# Mutating a minibinder against a PLAT domain-containing protein

The target is a PLAT domain-containing protein from Alphaproteobacteria.

Target sequence: MPKLTSARITFQTGDDDKRKESSLDIAVRDKSDQLVARAVDSYGLFDNNTVNGPFDLEILDPVDISRVKMGGSLVLSWTPWAGGIGNTDEWHFSLALDLAFADGEHVAIQEDGLRLTAGQPTLTFGL

Starting binder: QSFEEIFEAYLRGDKEEFLRLAKKRYPNAKESNLEFFFEPVGPMILKSAAKASREEQRKAFEKALESVAAN

In silico complex, binder last:
Amino acid sequence: MPKLTSARITFQTGDDDKRKESSLDIAVRDKSDQLVARAVDSYGLFDNNTVNGPFDLEILDPVDISRVKMGGSLVLSWTPWAGGIGNTDEWHFSLALDLAFADGEHVAIQEDGLRLTAGQPTLTFGL
Amino acid sequence: QSFEEIFEAYLRGDKEEFLRLAKKRYPNAKESNLEFFFEPVGPMILKSAAKASREEQRKAFEKALESVAAN
């Protein structure tokens, strides 16, 4: 069975930026919730109305496509910049994820209108 | 290489021509990054700018392609 060879993600920031002090934990999990690929990084500043990426995720388990398609997930966790009292840091964005397999097959998702906030710092998407 | 030609090839869905023209304009870009831009990044950009003028769409597309090509 052809195995996962790359996992890449690109972000498009809308009208609320990602500050350089914030960080991302980007995880791809299979249908048994096992970690398949991951990246943890600050990635620096994503200014309003910019596109940043592609960023490579480290392949931790090169599973076949059947383990991911129709039950796998993308889990995006964000640690916002901690400011003073009442910090309301938010990041408004869209994302595109691509998983490439050795036989040339892909699993891709695109999500728009996303928000990460201190009150909702994690988003999960089905693959 | 004119960016307008790259954008028009993309809008036609002509992946081969898009890649040929984009590689000429960004000769150091990884072809796999240009392929990733063709899908799914490009559709994300145009969907986000769906209500903008064509000129604004073209500018957003160019800025995004420059970023992806540089990685």

All structures and binding outcomes here are predicted, and none is measured.

## I to M at position 45

Mutating I to M at position 45, in binder helix 3, leaves predicted binding about the same. Neither hydrophobic side chain yields a reliably placed complex, so contacts cannot be compared. The starting design remains the incumbent, the best so far and the basis for the next mutant.

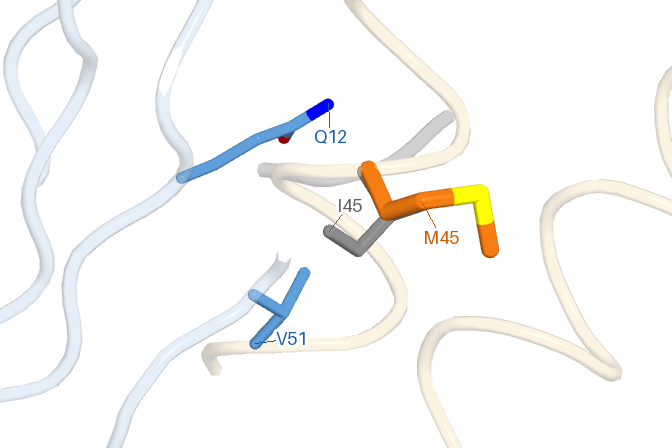
I to M at position 45, with the old side chain gray, the new one orange, and target Q12 and V51 blue. Dashes in these pictures mark polar contacts in a single prediction; the text goes by what most predictions agree on, which may be fewer bonds.

## S to E at position 48

S to E at position 48, also in helix 3, scores about level with the incumbent and is not kept. The longer glutamate reaches target Q12, without evident benefit.

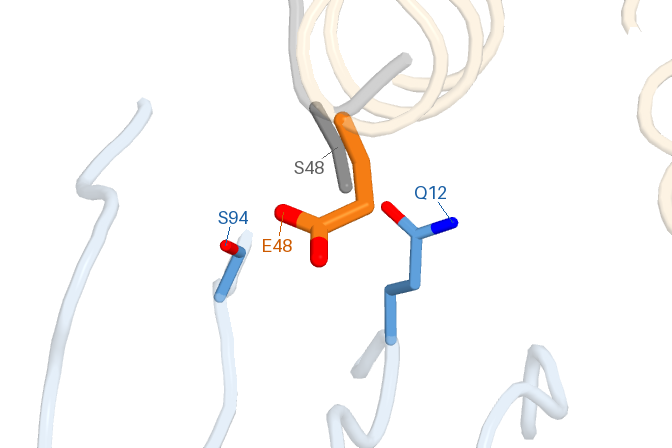
S to E at position 48, beside target Q12 and S94.

## F to R at position 36

F to R at position 36 is predicted to diminish binding. A positive charge replaces an aromatic ring in helix 3, but neither version docks convincingly, leaving the cause unclear.

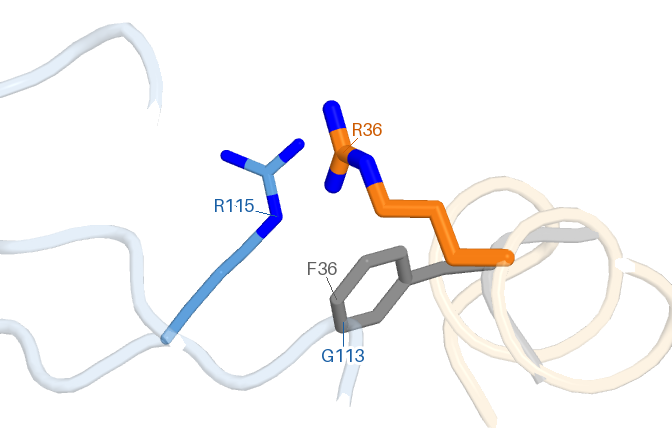
F to R at position 36 near target G113 and R115, with the old binder overlaid on the new pose.

## S to N at position 48

With S to N at position 48, computed binding goes up, and this mutant becomes the incumbent. Where serine had no dependable placement, asparagine hydrogen-bonds to target Q12, S94 and D112. Its neutral amide both donates and accepts hydrogen bonds, which probably suits this polar patch.

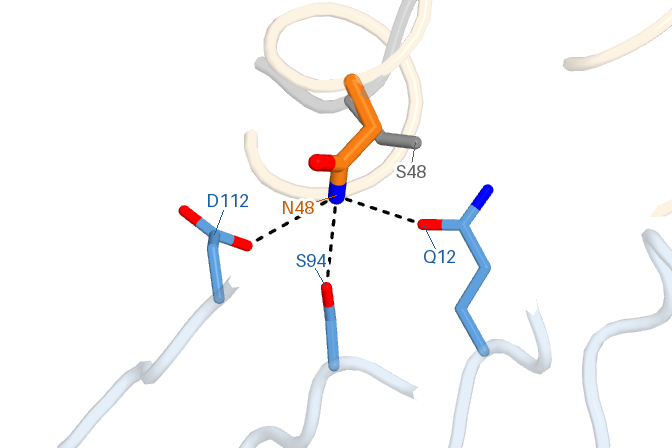
S to N at position 48, with target Q12, S94 and D112.

## I to S at position 45

I to S at position 45 makes a far poorer predicted binder. The incumbent's isoleucine rests against target V51, whereas the mutant has no well-defined docking. Small, polar serine likely cannot supply that hydrophobic contact.

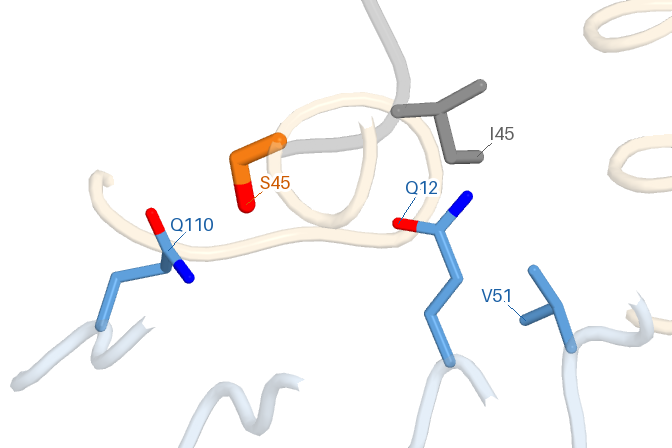
I to S at position 45, overlaid on the earlier pose, with target Q12, V51 and Q110.

## N to D at position 48

Predicted binding is reduced by N to D at position 48. The bonds to target Q12, S94 and D112 give way to an uncertain pose. Aspartate has asparagine's shape but lacks its donor group, and its charge may repel target D112.

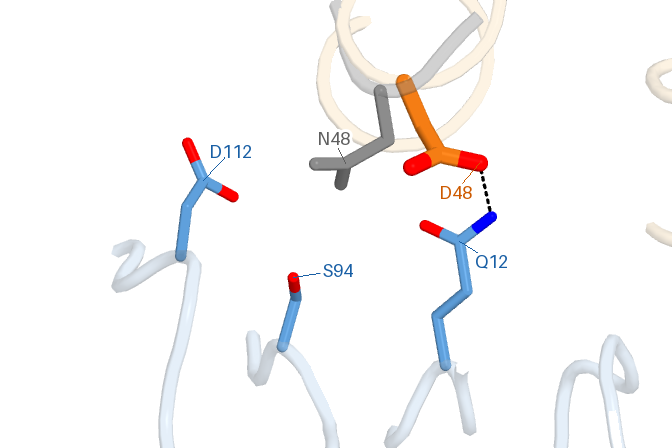
N to D at position 48, facing target Q12, S94 and D112.

## S to L at position 67 and N to L at position 71

Together, S to L at position 67 in helix 4 and N to L at position 71 in the terminal loop score far below the incumbent. Binder S67 hydrogen-bonds to the backbone of target V51, while binder N71 bonds to that of target G53 and lies against G53 and P54. Leucine side chains cannot form these bonds, and the docking becomes unreliable, though neither mutation can be blamed individually.

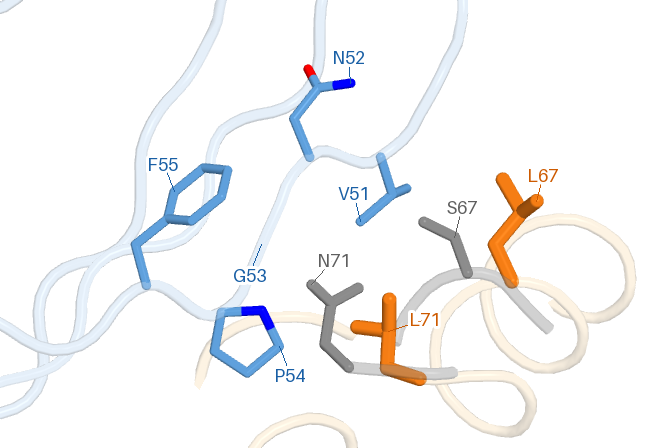
S to L at position 67 and N to L at position 71, along target V51 through F55.

## N to Y at position 48

N to Y at position 48 lowers computed binding. Tyrosine leans on target Q12 and G14 and hydrogen-bonds to target N49, giving up asparagine's bonds to Q12, S94 and D112. The ring probably holds its hydroxyl too far out to serve the same partners.

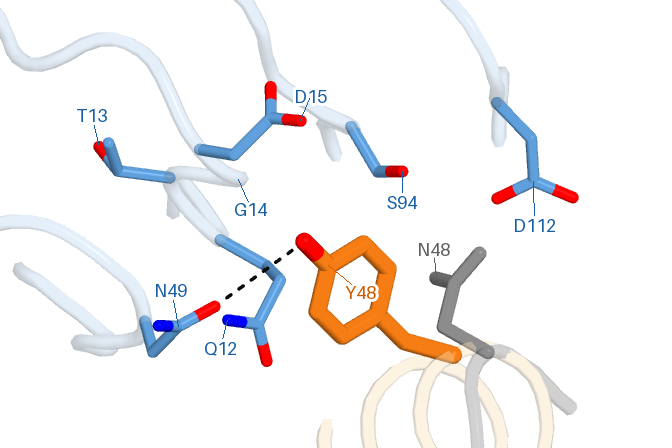
N to Y at position 48, among target Q12, G14, N49, S94 and D112.

## M to T at position 44

M to T at position 44, in helix 3, is predicted to diminish binding sharply. Methionine stretches across target strand residues Q12, S94, L95, A96 and Q110; with threonine, the binder's placement is uncertain. A short, branched side chain probably cannot cover the same surface as a long, flexible one.

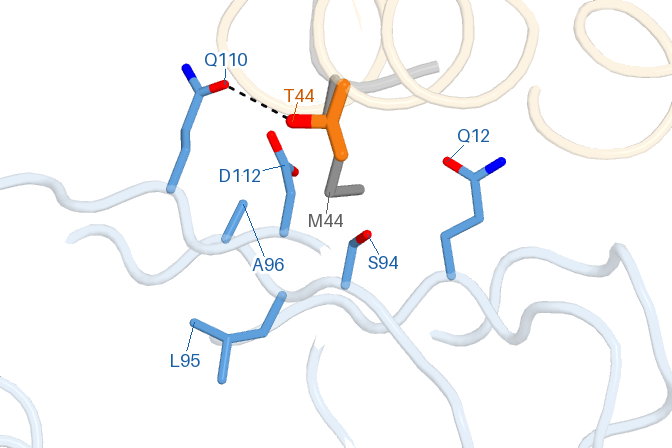
M to T at position 44, over target Q12, S94, L95, A96 and Q110.

## A to V at position 64

Computed binding goes down steeply with A to V at position 64. This helix 4 alanine sits against target V51, and the mutant lacks a trustworthy pose. The fit may be too close for valine's extra methyl groups.

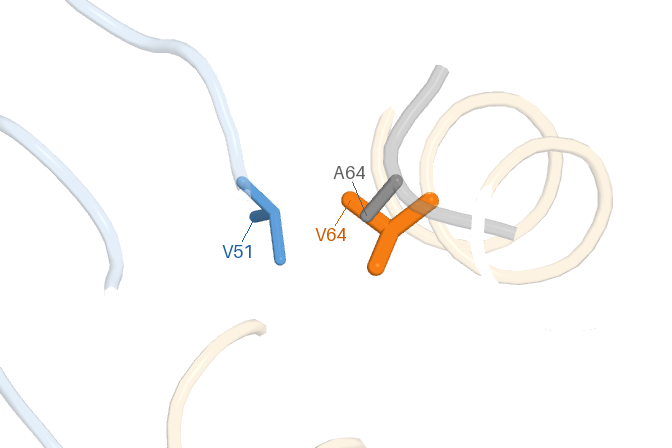
A to V at position 64, next to target V51.

## N to K at position 33 and I to V at position 45

Combining N to K at position 33 with I to V at position 45, both in helix 3, gives a poorer predicted binder. In the incumbent, N33 hydrogen-bonds to target R8 and touches target P54, while I45 meets target V51. The mutant cannot be placed reliably. Lysine may repel R8 and valine may fall short of V51, but these effects are not separated.

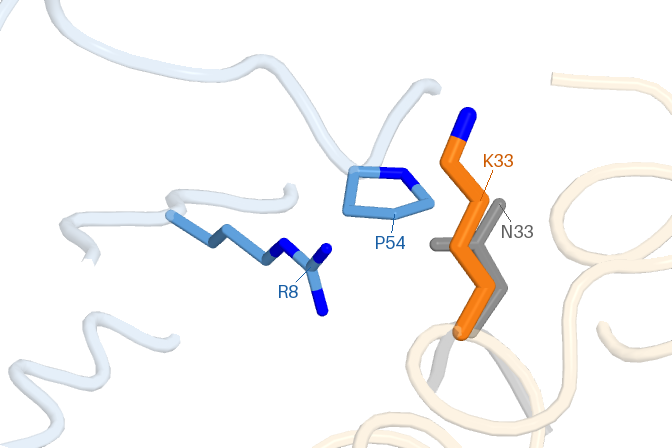
N to K at position 33, near target R8 and P54.

## F to L at position 36

F to L at position 36 is predicted to boost binding, and joins N48 in the incumbent. Leucine retains the ring's contacts with target R8, P54 and D98 but releases T10 and A96. Binder P40 now meets target D98 and A108, and binder M44 trades packing against target Q110 for a hydrogen bond from its own backbone. Binder I45 loses target V51, and binder K47 loses its bond to Q110. The smaller hydrophobic residue may let helix 3 settle more favorably.

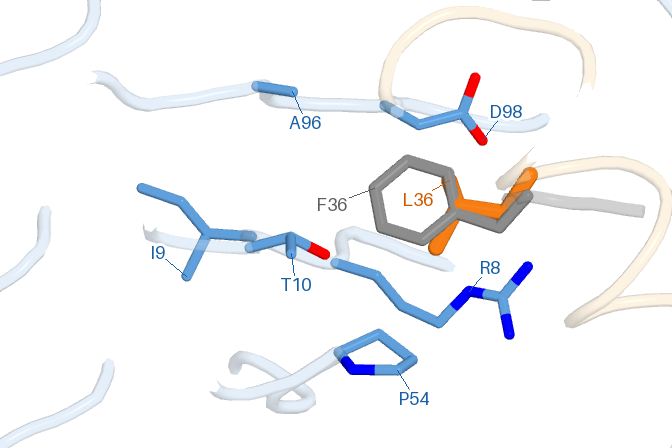
F to L at position 36, with target R8, T10, P54, A96 and D98.

## E to D at position 39

Predicted binding is essentially unchanged by E to D at position 39, so the incumbent stays. This helix 3 glutamate only grazes target D98, and the shorter aspartate finds no lasting partner. Elsewhere, gains such as a bond from binder K47 to target Q110 appear to offset losses such as binder P40's contact with D98.

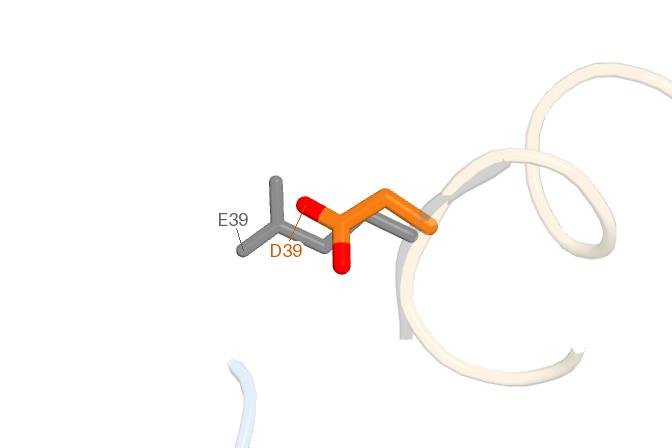
E to D at position 39, with no target residue near enough to draw.

## S to V at position 67

S to V at position 67 scores above the incumbent and is carried forward. Serine's hydrogen bond to the backbone of target V51 gives way to packing against that residue, while binder N33 and N71 lose some contact with the target's G53–P54 loop. Compact hydrophobic contact seems worth more here than the bond. The earlier leucine pair may therefore have suffered from bulk at 67 or from losing N71.

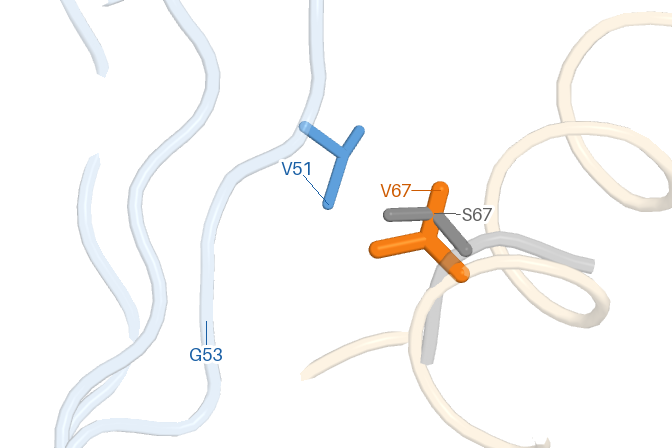
S to V at position 67, beside target V51 and G53.

## P to L at position 40 and A to E at position 50

Predicted binding is improved by P to L at position 40 with A to E at position 50, and both enter the incumbent. Like proline, leucine contacts target A96, D98 and A108; position 50, in a loop, has no persistent target contact either way. Binder N48 regains its bond to target D112 but stops packing against Q12, and binder N71 again rests on target G53. Leucine may fill the space better or regularize helix 3, but neither mutation is tested alone.

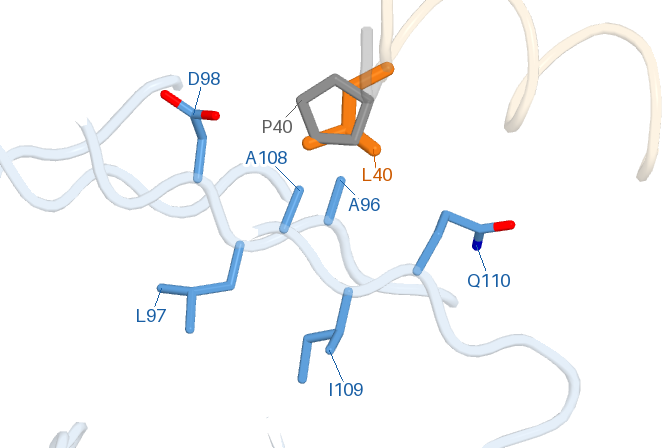
P to L at position 40, over target A96, D98, A108 and Q110.

## S to L at position 2

S to L at position 2 makes no appreciable difference to computed binding and is dropped. Neither residue engages the target consistently from this N-terminal loop.

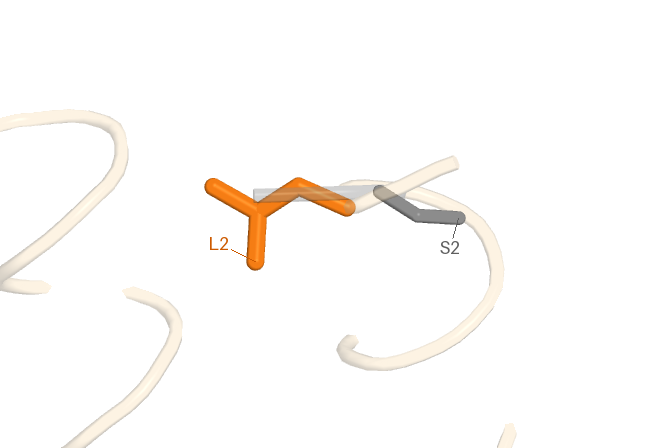
S to L at position 2, with no target residue within drawing range.

## N to L at position 48 and N to Y at position 71

The mutant with N to L at position 48 and N to Y at position 71 scores below the incumbent. Leucine touches target Q12 and D112 but forfeits the hydrogen bonds to them and to S94. Tyrosine preserves the bond to the target's G53 backbone and the packing against G53 and P54, and adds target F55. The lost bonds at 48 are the likelier cause, although the pairing leaves this unproven.

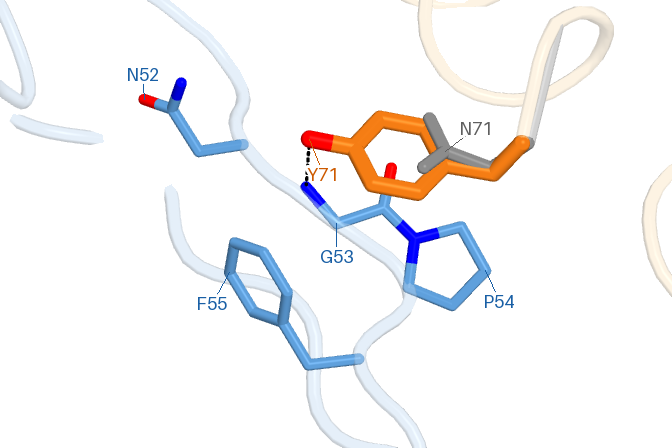
N to Y at position 71, alongside target N52, G53, P54 and F55.

## The resulting design

The best design is a far better predicted binder than the start. It carries F to L at position 36, P to L at position 40, S to N at position 48, A to E at position 50 and S to V at position 67.

Final binder: QSFEEIFEAYLRGDKEEFLRLAKKRYPNAKESNLELFFELVGPMILKNAEKASREEQRKAFEKALEVVAAN

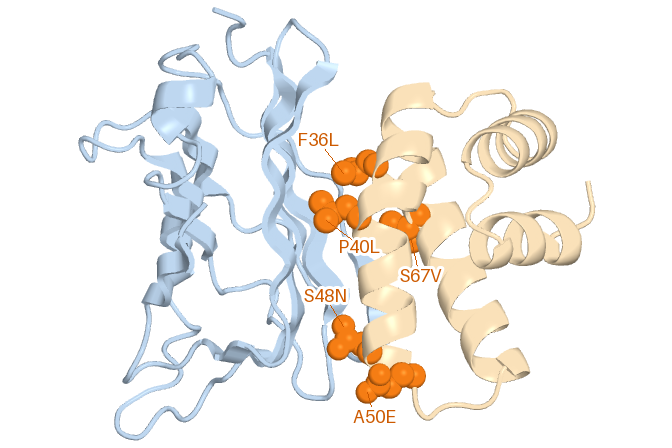
The final complex, with the target pale blue, the binder pale orange and mutated side chains as orange spheres.

## What this target wants from a binder

The predictions favor a hydrophobic face on helix 3 laid across the target's strands: binder L36 on target R8, P54 and D98, L40 on A96, D98 and A108, V41 on T10, long M44 on S94 through A96 and Q110, and I45 on Q12 and V51. Polar binder residues flank this face. N33 and the S32 backbone bond to target R8, K47 bonds to target Q110 and forms a salt bridge with D112, and the N48 amide links target Q12, S94 and D112.

Helix 4 is modelled best with small nonpolar residues: alanine at 64 against target V51, valine at 67, and valine at 68 against target P54. Beyond it, binder N71 bonds to the target's G53 backbone.

The predictions disfavor arginine at 36, short polar residues at 44 or 45, acidic or bulky replacements for asparagine at 48, added bulk at 64, and paired leucines at 67 and 71.